Researcher: The target is 2-amino-4-hydroxy-6-hydroxymethyldihydropteridine diphosphokinase from Caldilineae: MQVLITLGSNIDRERNIQRALAELERHPQLRVLAVSPVYITPAIGADGQPSAQPDFANAAVLAETDLDPAALRQTLRAIESAMGRIRTTDKFAARPIDLDLAFYGQEIIEVEGKQLPDPDVLRFPHIAIPLADIAGEWVHPQSGRTLAEIAADLMNRQMENLS

The starting nanobody, numbered sequentially along its chain, is: QVQLVETGGGSVQAGDSLTLSCAASERIFETYNLGWYRQVPGKEREPVAALFSTWHMTNYADSVEGRFTISRDNAKNTMYLRMSSLKPEDTAVYYCAAFRTDYDNRPSPYWGQGTQVTVSS

Modeller: Every structure and binding effect here is computed, not measured.

Researcher: In the binder's CDR2, M57 rests against target I129. In which direction does M57R push predicted binding?

Modeller: Upward. The arginine hydrogen-bonds to target Y39, forms a salt bridge with D133 and lies against M155. Its long chain probably preserves nonpolar contact while delivering a charge to the aspartate. This variant becomes the parent sequence.

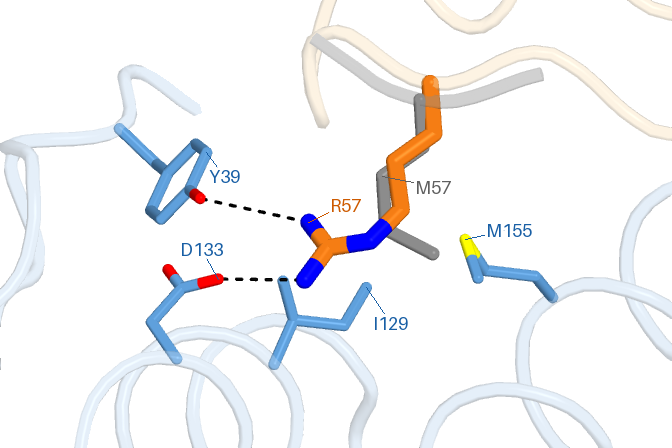
M57R beside target Y39, I129, D133 and M155, with the old side chain gray, the new one orange and target residues blue. Here and below, any dashes link polar atoms that lie close in one sampled model; the text counts only contacts that most of the models share.

Researcher: Binder F52 contacts target M155, Q158 and M159; T54 grazes the Y39–T41 strand; R100 meets P42 and D55; D102 touches I44. Do F52E, T54V, R100M and D102F together impair modelled binding?

Modeller: Yes, severely, and no reliable pose emerges. Placing a charge against methionines or removing the R100 salt bridge could hurt, but the four mutations cannot be separated.

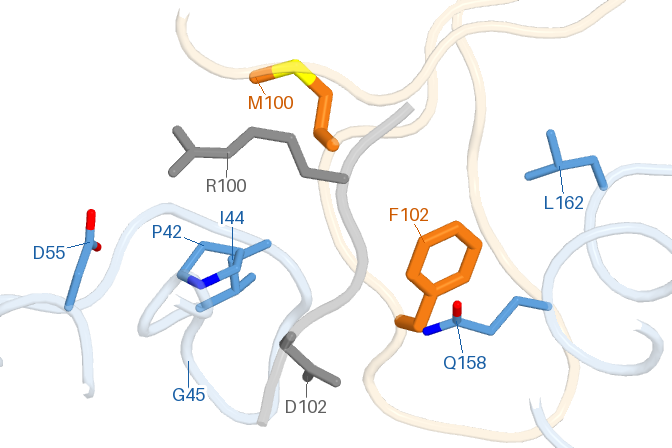
D102F and R100M overlaid on the parent's pose, near target P42, I44 and D55.

Researcher: Next come T54V, R57M, T101I and D104S. Binder T54 and R57 sit as before, T101 hydrogen-bonds to target Q158, and D104 brushes F124. Is predicted binding up, down or flat?

Modeller: Far down, with the binder's placement uncertain. Losing the polar contacts of R57 and T101 may contribute.

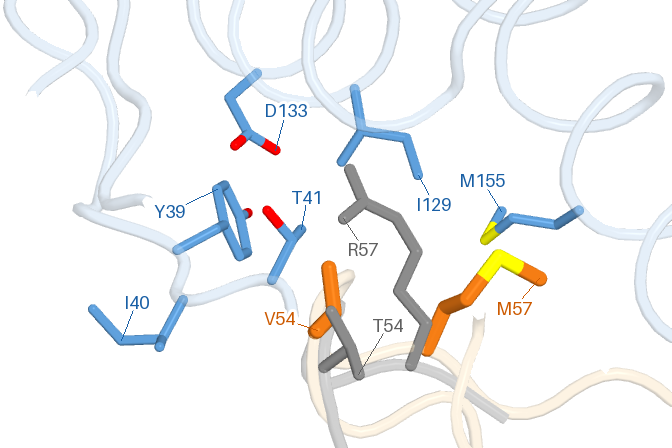
R57M and T54V overlaid on the parent's pose, near target Y39, T41 and D133.

Researcher: Binder A50 touches target M159. Tell me what A50W does to computed affinity when combined with F52N, R57Y and D104V.

Modeller: It falls sharply, and no convincing complex forms. The variant reshapes the face toward the target's methionines and removes the D133 salt bridge, so several causes are plausible.

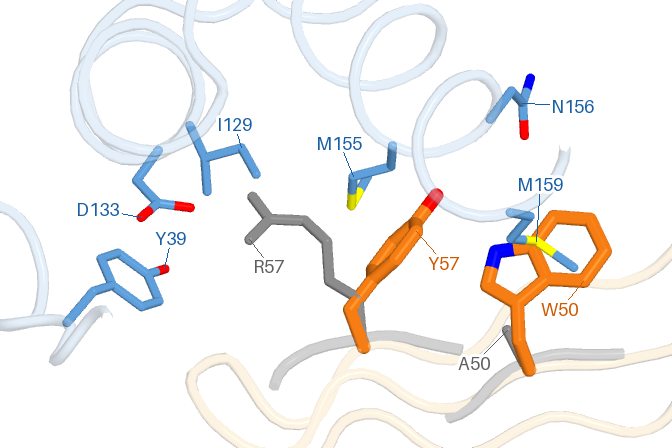
R57Y and A50W overlaid on the parent's pose, near target Y39, D133 and M159.

Researcher: In CDR3, F99 leans on target L162. Does the F99L variant gain or lose predicted affinity against the parent sequence?

Modeller: It loses affinity. Leucine still reaches L162, but binder P107 loses contact with target N161. The broader ring may support this part of the loop better.

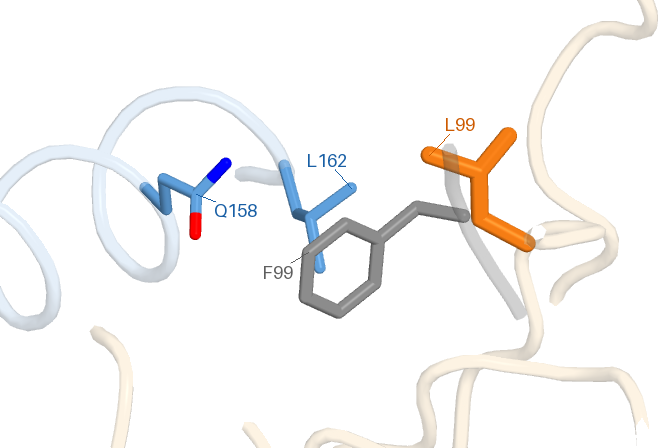
F99L with target Q158 and L162.

Researcher: Binder W55 in CDR2 contacts target Y39, T41, P125, H126, I129 and M155, and hydrogen-bonds to Q158. Which way does W55Q move modelled binding?

Modeller: Steeply downward, leaving no dependable pose. Glutamine can donate a hydrogen bond, but probably cannot replace the large ring that bridges a strand and neighbouring helices.

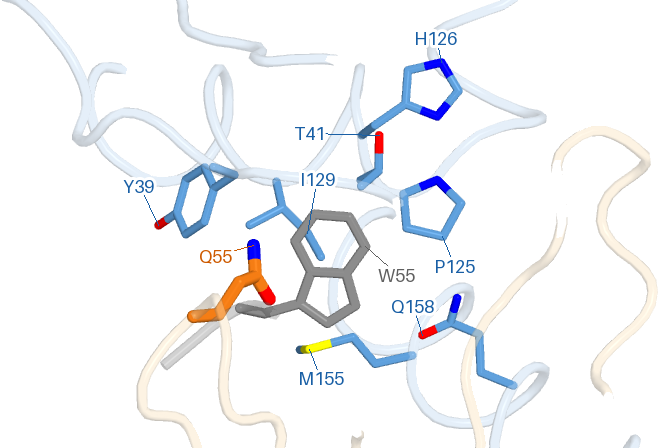
W55Q overlaid on the parent's pose, among target Y39, P125, H126, I129 and M155.

Researcher: In CDR3, N105 touches target P125 and hydrogen-bonds to Q158. Does N105G impair predicted binding?

Modeller: No, it stays about the same. Glycine makes no lasting contact, so the asparagine's interactions seem dispensable. The parent sequence stays.

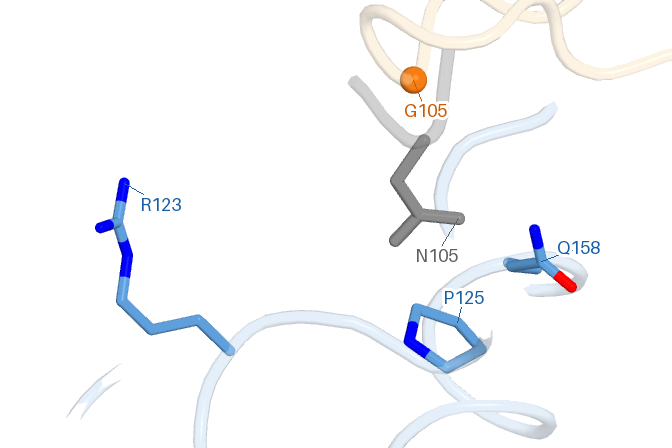
N105G with target R123, P125 and Q158.

Researcher: Now N105G joins R57M, T101I and D104S, replacing side chains that meet target Y39, D133, Q158 and their neighbours. Is computed binding up, down or flat?

Modeller: Far down, without a trustworthy pose. Both variants containing R57M, T101I and D104S fare this way, which casts suspicion on that trio without singling out a member.

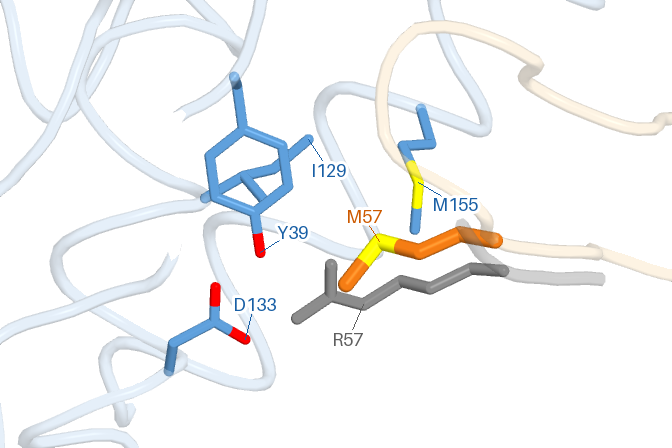
R57M with target Y39, I129, D133 and M155.

Researcher: Binder N33 in CDR1 has no stable contact. In CDR3, D104 grazes target F124, S108 grazes G48, and P109 touches L162. Tell me what N33D, D104N, S108Y and P109A do to predicted affinity.

Modeller: They raise it, and all four enter the parent sequence. Y108 reaches target I44 and G48 and hydrogen-bonds to the A46 backbone, while A109 keeps the L162 contact. D33 and N104 make no steady contacts, and binder F52 and N105 lose some. The tyrosine's reach into that loop may help, but no variant isolates it.

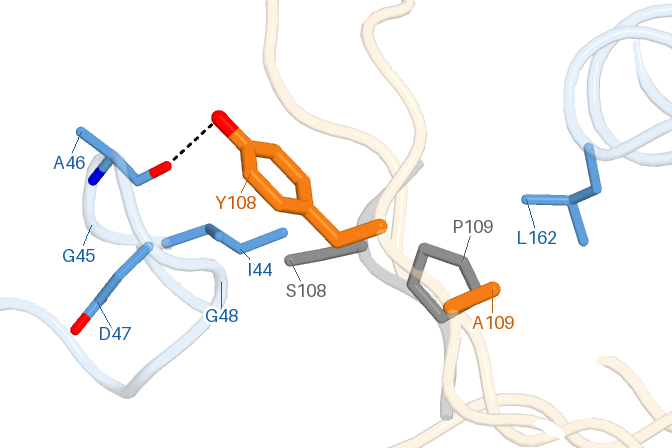
S108Y and P109A with target I44, A46, G48 and L162.

Researcher: Binder R57 still meets target Y39, D133 and M155. Does the R57L variant gain or lose modelled affinity?

Modeller: It loses affinity. Leucine keeps only M155, and two CDR3 contacts also disappear. Since methionine likewise trails arginine, this position appears to need more than nonpolar packing.

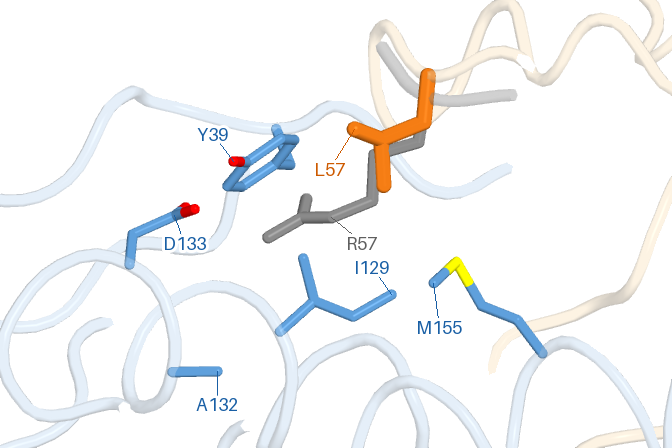
R57L with target Y39, D133 and M155.

Researcher: Binder N105 now only skims target R123, F124, P125 and Q158. In which direction does N105D push predicted binding?

Modeller: Nowhere much, so the parent sequence stays. Aspartate brushes target P125, Q158 and N161, and binder Y108 leaves I44. As with glycine, little seems to depend on this side chain.

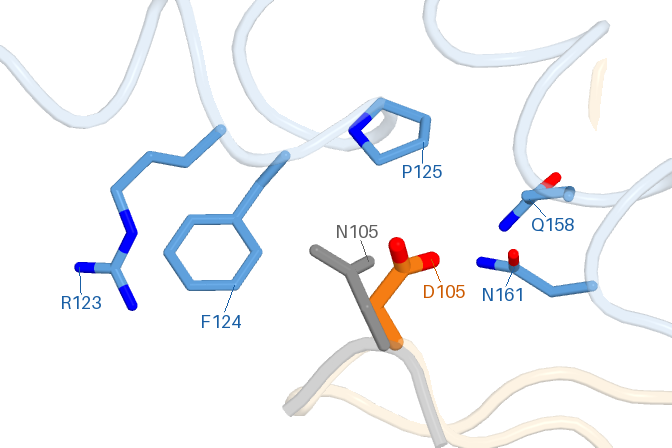
N105D with target R123, P125, Q158 and N161.

Researcher: Binder A50 in CDR2 sits against target M159. Does A50F impair computed binding?

Modeller: No, it is essentially intact. Phenylalanine also contacts M159, and binder Y108 gains a hydrogen bond to target Q49. The ring apparently fits without benefit, and it is not kept.

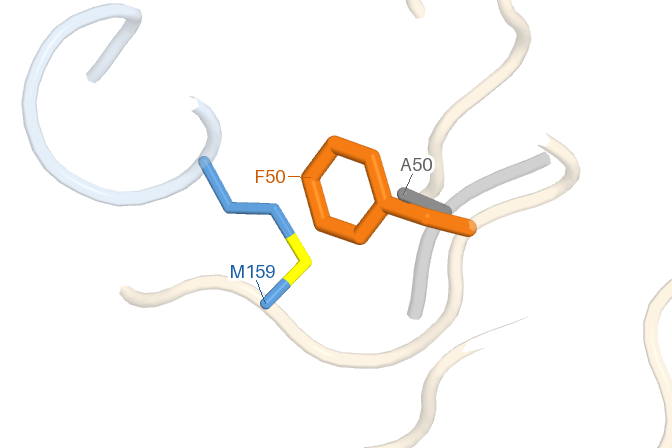
A50F with target M159.

Researcher: Nearby, binder F52 lies against target M155 and M159. Is predicted binding after F52M up, down or flat?

Modeller: Roughly flat. Methionine holds both contacts, suggesting that a flexible nonpolar chain can stand in for the ring. The parent sequence keeps F52.

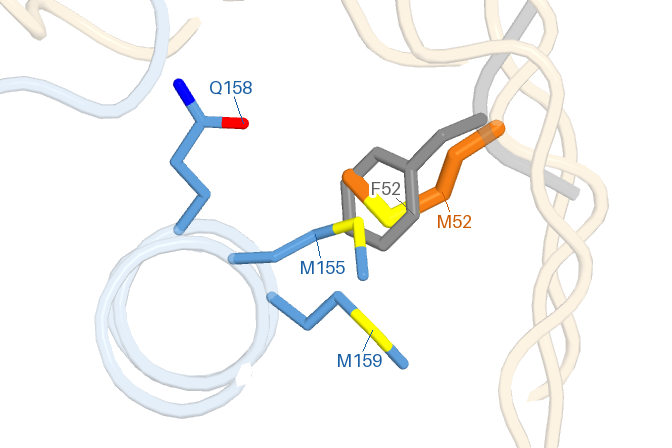
F52M with target M155, Q158 and M159.

Researcher: Binder S53 in CDR2 has no consistent target contact. Tell me what S53T does to modelled affinity.

Modeller: It raises it, and this becomes the parent sequence. Threonine makes no steady contact either, and binder Y108 loses target I44, so contacts do not explain the gain. An effect on loop shape is possible.

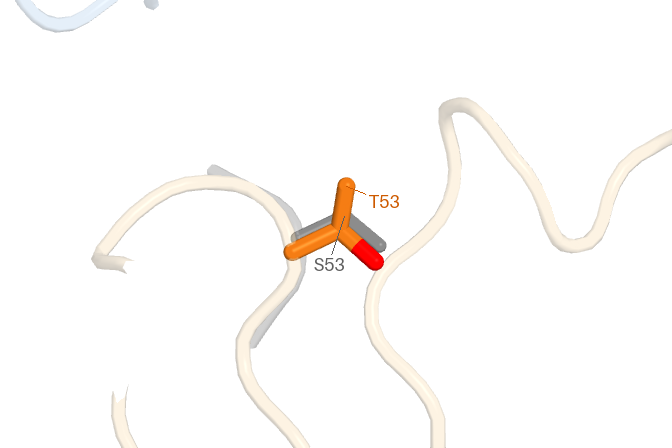
S53T, with no target residue close enough to be drawn.

Researcher: Binder F52 still contacts target M155 and M159. Does the F52I variant gain or lose predicted affinity?

Modeller: It loses a great deal. Isoleucine hardly reaches either methionine. Binder R45, P47 and W55 each lose an interaction, despite some gains in CDR3. Since methionine is tolerated, isoleucine's shorter, beta-branched shape is the likely problem.

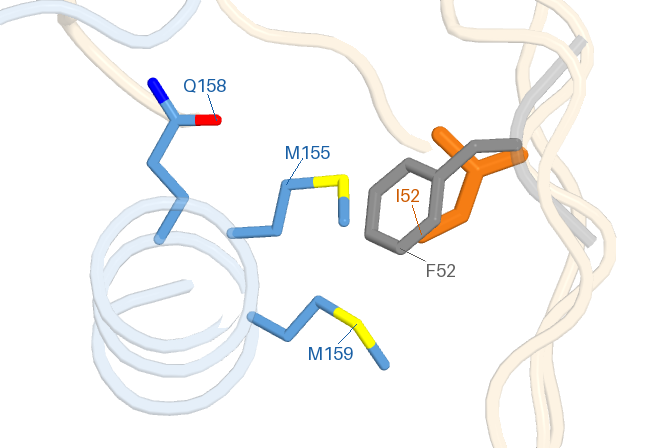
F52I with target M155, Q158 and M159.

Researcher: In CDR3, F99 and P107 touch target L162, D102 touches I44, and N105 now meets F124 and the R123 backbone. Which way do F99Y, D102P, N105G and P107R push computed binding?

Modeller: Strongly downward. Y99 and P102 keep their partners, G105 has none, and R107 adds contacts along target Q158 to S163. Meanwhile, binder R45 loses target S163 and T101 loses Q158. Moving a proline and adding a glycine may disturb the loop, but no single cause is established.

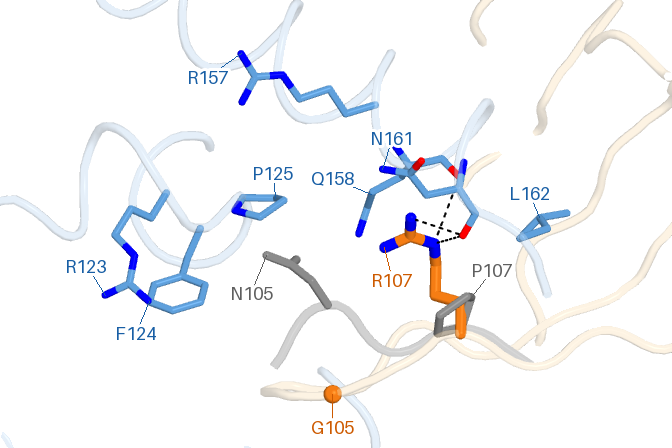
P107R and N105G with target R123, F124, Q158, N161 and L162.

Researcher: Binder Y103 contacts target T41, F56 and H126, while F52, W55 and R57 hold the CDR2 interface. Do F52G, W55F, R57H and Y103R impair predicted binding?

Modeller: Yes, greatly, and no credible pose remains. Shrinking three important side chains while replacing an aromatic with a charge probably removes too much at once.

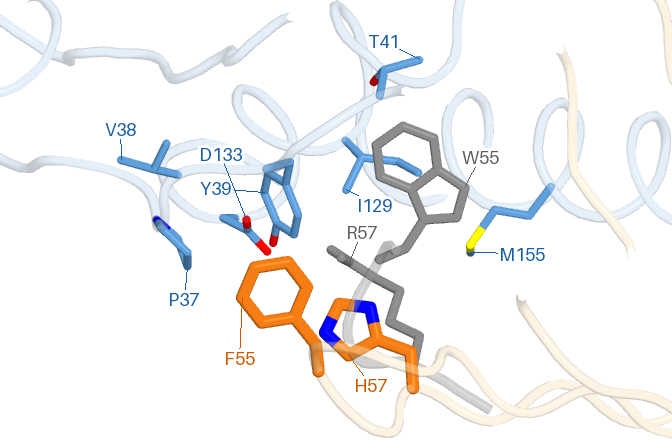
W55F and R57H overlaid on the parent's pose, near target Y39, I129, D133 and M155.

Researcher: Which design is best overall?

Modeller: The one carrying N33D, S53T, M57R, D104N, S108Y and P109A. It has a confidently modelled interface and is predicted to bind far better than the start.

Its sequence is: QVQLVETGGGSVQAGDSLTLSCAASERIFETYDLGWYRQVPGKEREPVAALFTTWHRTNYADSVEGRFTISRDNAKNTMYLRMSSLKPEDTAVYYCAAFRTDYNNRPYAYWGQGTQVTVSS

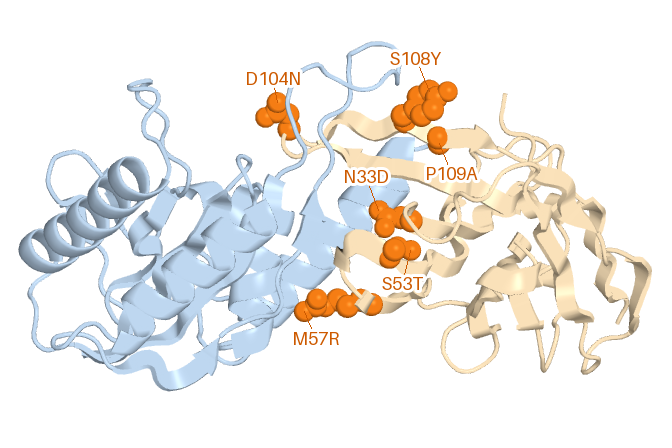
The final complex, with the target pale blue, the binder pale orange and side chains that differ from the start as orange spheres.

Researcher: What does this target want from a binder?

Modeller: The predictions favor nonpolar coverage of the target helix bearing M155, M159 and L162, with polar contacts alongside. On the binder, that means phenylalanine or methionine at 52, phenylalanine over leucine at 99, tryptophan at 55 spanning the strand and helices, and arginine at 57 reaching target Y39 and D133. Framework residues Y37, P47 and W111 also cover that helix, though no variant tests them.

Threonine is favored at binder position 53 for unclear reasons. N33D, D104N, S108Y and P109A are supported only as a group, and the contacts of Y108 do not persist. Position 50 tolerates phenylalanine, and 105 accepts glycine or aspartate. The predictions argue against isoleucine at 52, glutamine at 55, purely nonpolar residues at 57, and replacing several of these anchors together.